# Nanobody substitutions against a Stentor ubiquitin-like protein

The target is a ubiquitin-like domain-containing protein from Stentor coeruleus, possibly just one domain of it. Its site combines an exposed strand edge with the face of a neighbouring helix. All structures and binding outcomes here come from computer prediction, not from experiment.

Target sequence: MEIRIQPSEYFMSDPFTISVPYTETLENTFYTITLTLNNYQVKEMNLFYKGRKLGPMNAKLNTFGLSDGETVELRKASSSCCVLI

Starting nanobody: QVQLQESGGGLVQAGGSLRLSCAASGSTSSIDLMGWYRQAPGKEREFVAGITWSGITIYADSVKGRFTISRDNDTVYLQMNSLKPEDTAVYYCAAKEGPPNYGRAGKIYWGQGTQVTVSS

The predicted pose of the binder on its target:
């Protein structure tokens, strides 16, 4: 299954397409994006499909109604507070 | 720790083909993504194509359908077909370590770059 990633301007990247298993998780999809983009972490990222934020992280991409060749938006997430432990 | 040896660049006419190679050596067991970036004069370095250890391929829109990335152990290849003048750039091999968790980027290693020039 090919998924086209459209990054927002924050990420300073042109669109790119990832080829993932049909059963791929949202979590592993974010991991692949962090390998593709330099200097960005998963916590800075949200994915949107047709205006809806994708989640939870353990959900498979096929549960969001994504099909081959679909475009998802990569948007800047709000910064998380620091870990206290 | 990781050294990258690039080859295969050169001058080619528009519509032509080139094949780039990048061999990784050293402490490669932590490398998850290998691939290619390019930098044209006056532009920022941009992602071209990559392949993960698990075989996931990634292509920039500008090269999808024309370029094919492949991997044989610690060597990656970029087959570049239907080359256009706008593909002219220095192409850099990159190898990225997988982070222990998703919260921290791994180290990135760069090759020295190889020039690709596409004439009209």

Numbering is sequential along each chain and follows no antibody scheme. At the start, the binder's CDR2 pairs with the target strand at T17 and S19, while CDR1 and CDR3 meet the target helix around Y31 and L35. All substitutions are in the binder, and each design is built on the running best.

## Design 1: L33Q and I58F

Q: What is the predicted effect of L33Q with I58F on complex formation?

A: It is strongly disfavoured. Binder L33 in CDR1 originally rests on target L35, and I58 in CDR2 nestles against target F16, I18 and T32. The variant has no reliable placement. A polar glutamine may suit the leucine poorly, or the phenyl ring may crowd the strand and helix.

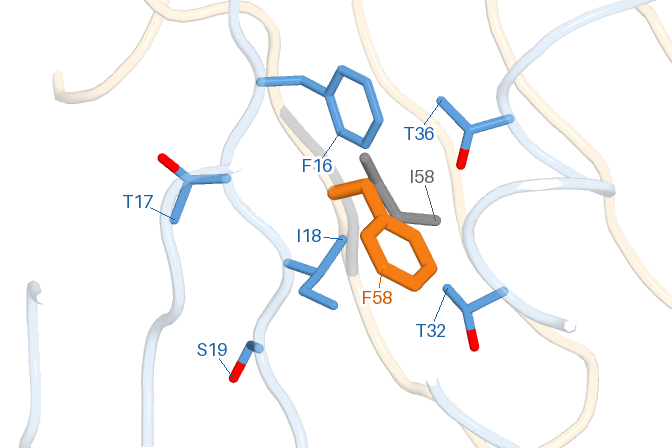
I58F laid onto the earlier pose near target F16, I18 and T32, with the old side chain gray, the new one orange and target residues blue. Each close-up shows one of several predicted models, with close polar atoms joined by dashes; only those that persist from model to model count as bonds in the text.

## Design 2: I56Q, Y59M and G103F

Q: Do I56Q, Y59M and G103F weaken the binder's hold?

A: Yes, the predicted hold is greatly reduced. In CDR2, Q56 turns a glancing contact into packing on target S19, V20 and P21 and a hydrogen bond to E24, while M59 keeps the backbone bond to target T17. In CDR3, F103 loses glycine's backbone bond to target Q41 and finds no stable partner. Binder D32 and K96 also lose contacts with target L35 and N38, respectively. These losses may outweigh the gains, though no substitution is isolated.

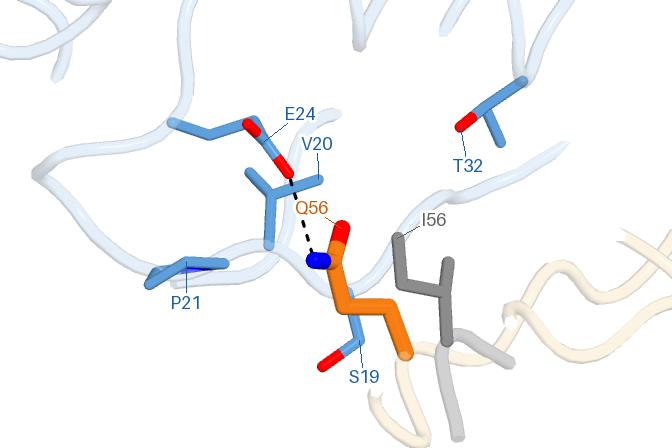
I56Q beside target S19, V20, P21 and E24.

## Design 3: K96N

Q: Is K96N better than, worse than or the same as the running best?

A: About the same, by prediction. In CDR3, K96 packs on target L35 and hydrogen-bonds to N38 and the backbone of L35 and L37. The shorter asparagine keeps only the bond to L35, suggesting that lysine's extra reach adds little.

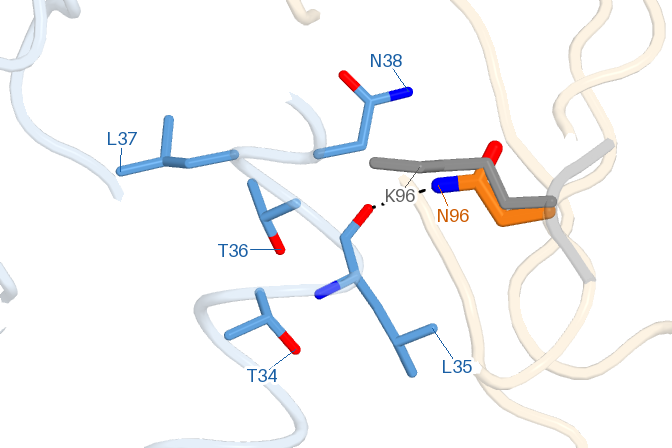
K96N near target L35, L37 and N38.

## Design 4: I58R and P99I

Q: Do I58R and P99I make the binder bind better?

A: No, predicted binding is far worse, and the model cannot settle on a complex. Arginine brings a charge to the largely nonpolar patch of target F16, I18 and T32. Isoleucine replaces a rigid CDR3 proline that lies on target Y31. Either change could be responsible.

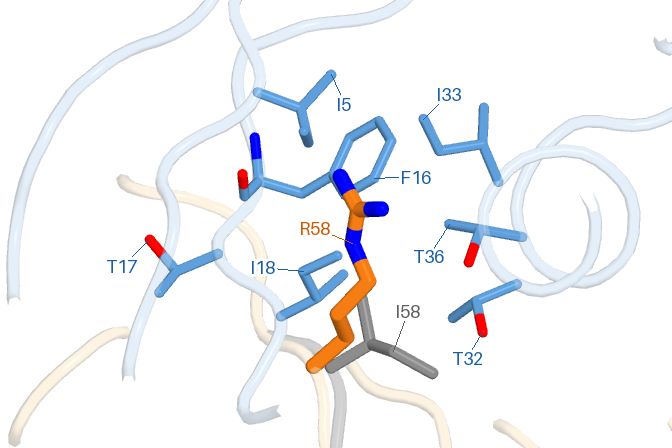
I58R laid onto the earlier pose near target F16, I18 and T32.

## Design 5: Y59G and G98K

Q: Is binding gained or reduced with Y59G and G98K?

A: It is predicted to be sharply reduced, with no dependable binding geometry. Binder Y59 pairs with target T17 through its backbone, and G98 in CDR3 only grazes target Y31 and L35. Glycine could make the same backbone bond, but its flexibility may loosen the CDR2 strand. The lysine's share is unknown.

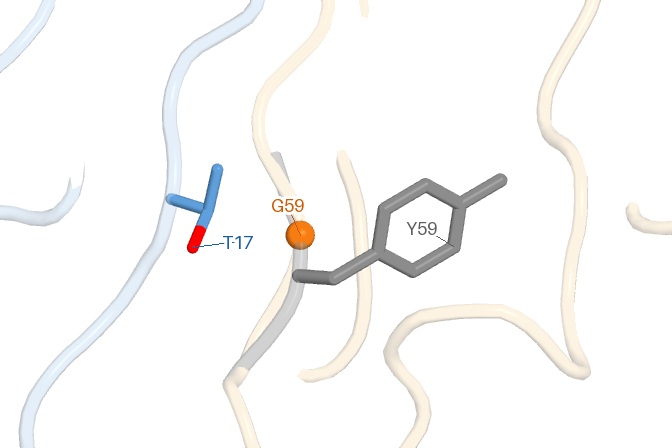
Y59G beside target T17.

## Design 6: I58V

Q: How does I58V affect complex formation?

A: Complex formation is predicted to be strongly disfavoured. Valine still touches target F16 and I18 but no longer reaches T32, and binder K96 loses its bond to target N38. Removing just one carbon is costly, which suggests that isoleucine closely fits the space between strand and helix.

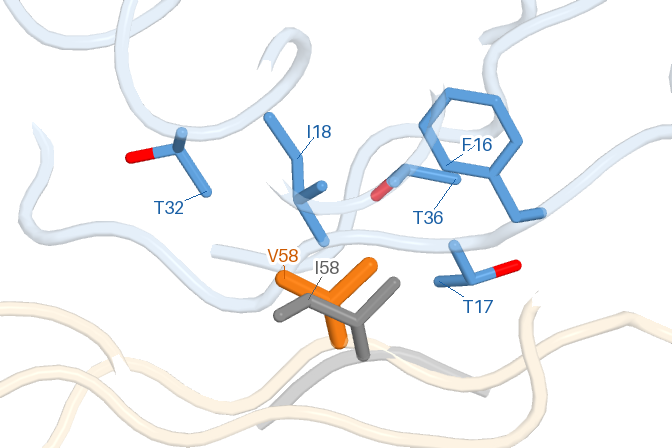
I58V among target F16, I18 and T32.

## Design 7: L33F

Q: Does L33F reduce how well the binder holds on?

A: No, the predicted hold becomes firmer. Phenylalanine packs on target L35 as leucine does, while neighbouring binder D32 slips off that residue. The broader ring may cover the nonpolar surface better, although the contacts alone do not explain the gain. L33F joins the running best.

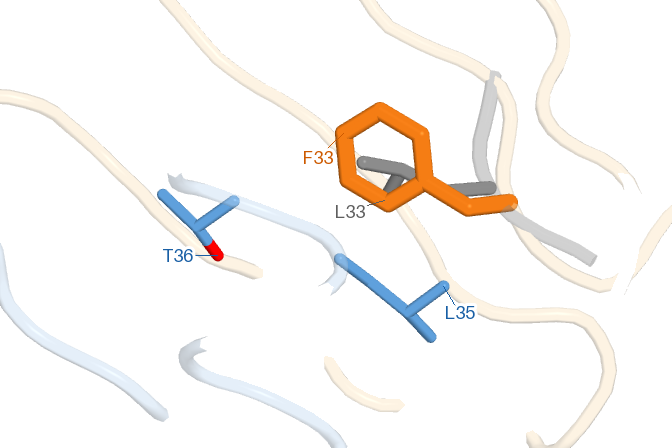
L33F beside target L35 and T36.

## Design 8: I58Y and P99W

Q: How does I58Y with P99W compare with the running best?

A: It is predicted to be far worse, and its placement is uncertain. Tyrosine may fit poorly where isoleucine meets target F16, I18 and T32. Tryptophan could also reshape CDR3, where P99 now only brushes target Y31.

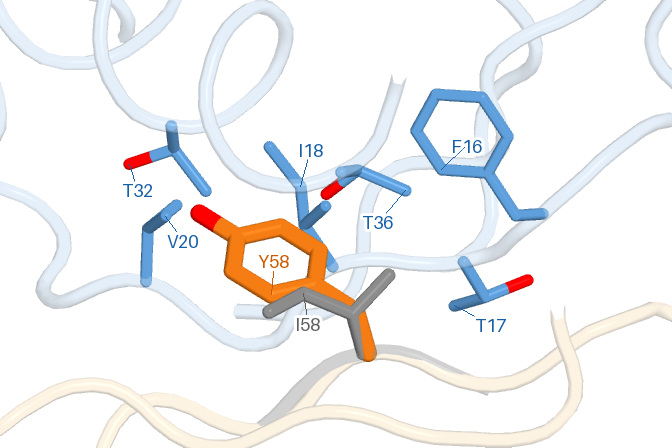
I58Y laid onto the earlier pose near target F16, I18 and T32.

## Design 9: T52F

Q: Does T52F improve binding?

A: No, modelled binding is far worse, and no convincing complex forms. Binder T52 in CDR2 makes only faint contact with target L35. That does not guarantee spare room: a large ring may collide with the helix or distort the binder's own loop.

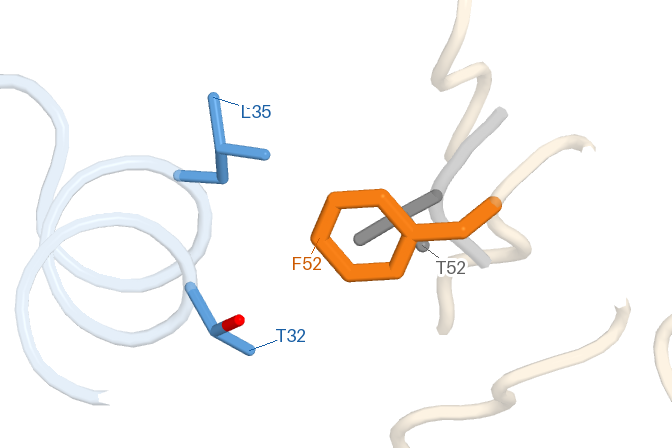
T52F near target T32 and L35.

## Design 10: I58L, Y59N and Y102E

Q: Do I58L, Y59N and Y102E bring a gain or a loss?

A: A large predicted loss. Binder L58 retains the packing on target F16, I18 and T32, and N59 retains the backbone bond to target T17. In CDR3, Y102 lies against target E27 and Y31, whereas glutamate makes no lasting contact. Lost ring packing and repulsion from target E27 are plausible causes, but the CDR2 changes may also contribute.

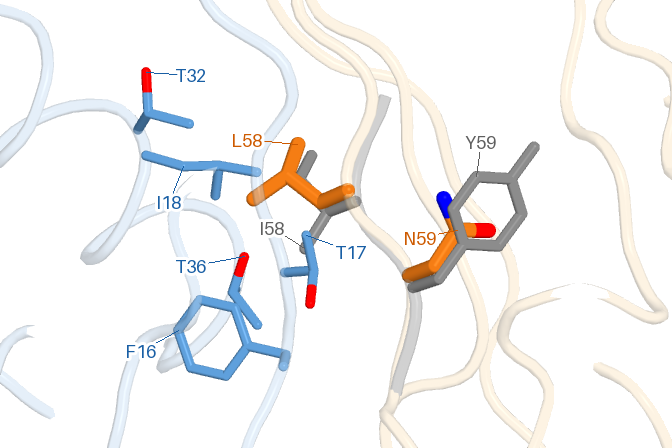
I58L and Y59N near target F16, T17, I18 and T32.

## Design 11: T57L and G103D

Q: What do T57L and G103D do to complex formation?

A: They are predicted to favour it. Binder L57 in CDR2 keeps threonine's backbone bond to target S19. D103 gives up the backbone bond that glycine now makes to target V42 and only skims Q41, while binder R104 stops packing on target Q41. The contacts do not account for the improvement. Both substitutions enter the running best.

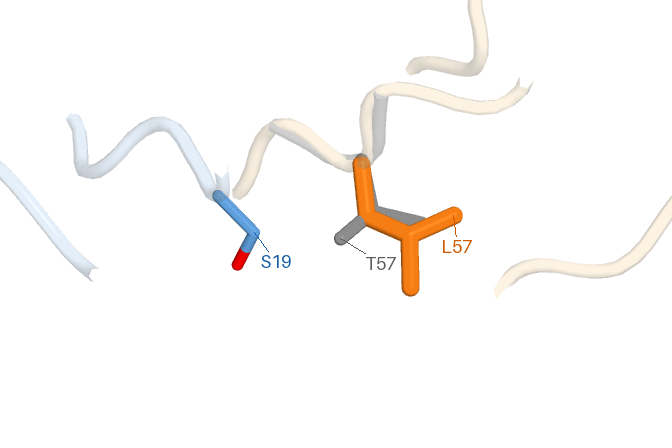
T57L beside target S19.

## Design 12: L57T, I58Y and K96V

Q: Do L57T, I58Y and K96V loosen the binder's hold?

A: Yes, the predicted hold is much weaker, with no trustworthy pose. L57T restores the threonine opposite target S19, and I58Y again puts a ring at the patch of target F16, I18 and T32. Valine at 96 cannot make lysine's side-chain hydrogen bonds to target L35 and N38. Their separate effects are unknown.

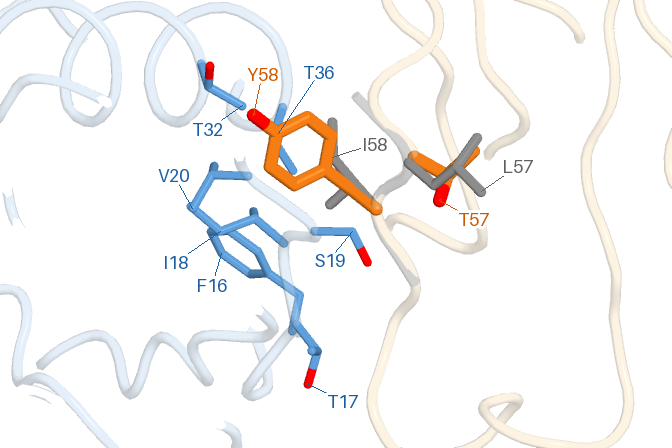
I58Y and L57T laid onto the earlier pose near target F16, I18, S19 and T32.

## Design 13: I56A and Y102H

Q: Is I56A with Y102H better, worse or the same?

A: Predicted binding is about the same. Alanine reduces binder I56's packing on target V20 to a light touch. Histidine keeps a ring on target Y31 but drops tyrosine's packing and hydrogen bond with target E27. Binder D103 gains a backbone bond to target V42 and R104 packs on target Q41, perhaps compensating. Neither substitution is kept.

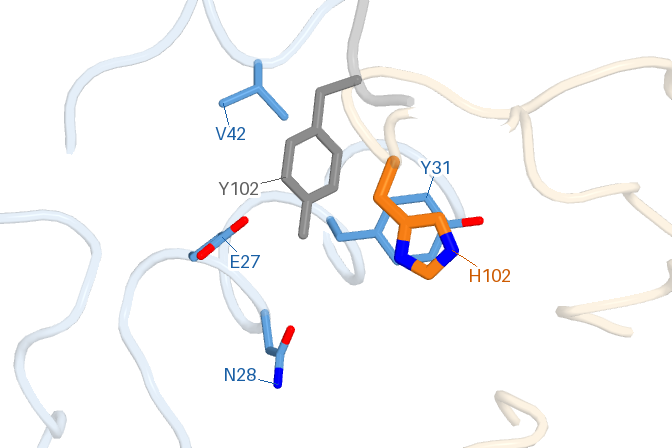
Y102H near target E27, Y31 and V42.

## Design 14: K96N, G98R and A105K

Q: Do K96N, G98R and A105K make binding better?

A: Yes, predicted binding goes up. Within CDR3, N96 keeps its packing and hydrogen bond with target L35 but lets go of N38. R98 goes from glycine's marginal contact to packing on target Y31 and bonding to N28. K105 packs on target N39 and Q41 and bonds to the N39 backbone, where alanine hardly reaches Q41.

Elsewhere, binder Y37 bonds to target N38, P99 meets target T34, and Y102 pairs with the backbone of target K43, although binder D32 loses its bond to target Y31. The long new side chains plausibly help by combining packing with polar tips, but neither is tested alone. All three substitutions join the running best.

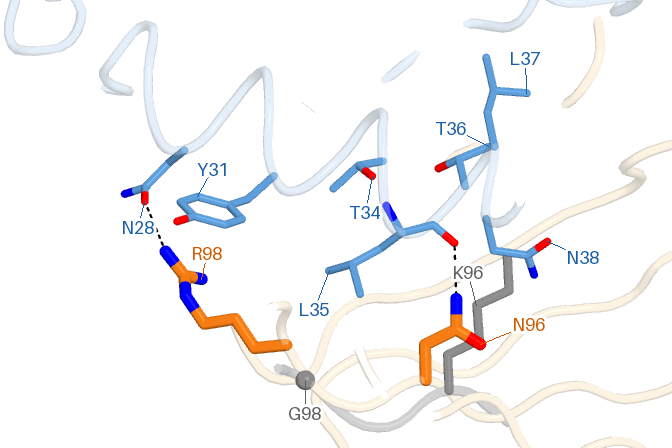
K96N and G98R near target N28, Y31, L35 and N38.

## Design 15: N96K and Y102W

Q: Is binding gained or reduced with N96K and Y102W?

A: Reduced, the model predicts. Lysine regains the bond to target N38. Tryptophan keeps packing on target E27 and V42, but loses tyrosine's contacts with Y31 and M57 and its bonds to E27 and K43. Binder R98 leaves target N28 and Y31, and P99 leaves target T34, though D32 bonds to target Y31 again. The larger ring may unseat CDR3, but the lysine could share the blame.

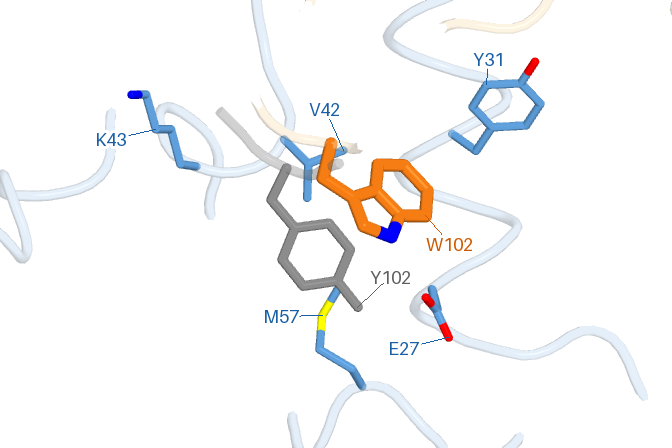
Y102W among target E27, Y31, V42, K43 and M57.

## Design 16: L57M and Y102M

Q: What is the expected effect of L57M and Y102M on complex formation?

A: It is strongly disfavoured. Binder M57 preserves the backbone bond to target S19. M102 packs on target Y31 and V42 but loses E27, K43 and the target's M57. Binder F33 and F47 lose packing on target T36 and F16, respectively, and N96 loses its bond to target L35. New contacts from binder D32 to target Y31 and from binder Y37 to target L35 apparently do not compensate. The missing tyrosine ring and hydroxyl are a plausible, though not isolated, cause.

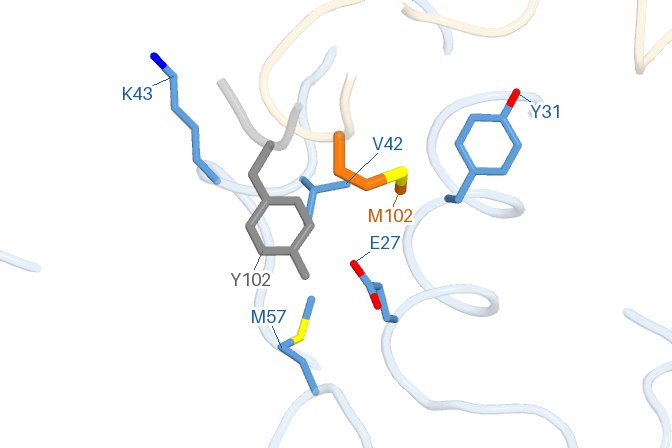
Y102M among target E27, Y31, V42, K43 and M57.

## The final design

Design 14 is the overall best, carrying L33F, T57L, K96N, G98R, G103D and A105K. It is predicted to bind far better than the start, with a confidently modelled interface.

Final sequence: QVQLQESGGGLVQAGGSLRLSCAASGSTSSIDFMGWYRQAPGKEREFVAGITWSGILIYADSVKGRFTISRDNDTVYLQMNSLKPEDTAVYYCAANERPPNYDRKGKIYWGQGTQVTVSS

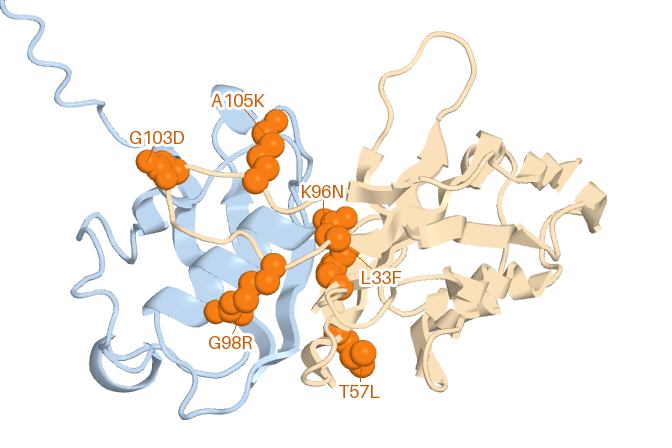
The whole final complex, with the target pale blue, the binder pale orange and side chains that differ from the start as orange spheres.

## What this target wants from a binder

Along the target strand, the predictions favour backbone pairing from binder L57 and Y59, with isoleucine at 58 against target F16, I18 and T32. Every design that replaces I58 or Y59 fares far worse, though only I58V is tested alone. Framework D61 and K64 form salt bridges with target R4 and E2 in both the starting and final models.

On the helix, the predictions favour phenylalanine at binder position 33 over target L35, and a hydrogen-bond donor at 96 for the L35 backbone. The best model also has long, polar-tipped side chains at 98 and 105, reaching target N28 and N39. Tyrosine at 102 supplies both a ring for target Y31 and a hydrogen bond to E27.

The predictions argue against shrinking I58 or adding a bulky ring at 52. Less certainly, they disfavour rings or charge at 58, replacing P99, and glutamate, methionine or tryptophan at 102.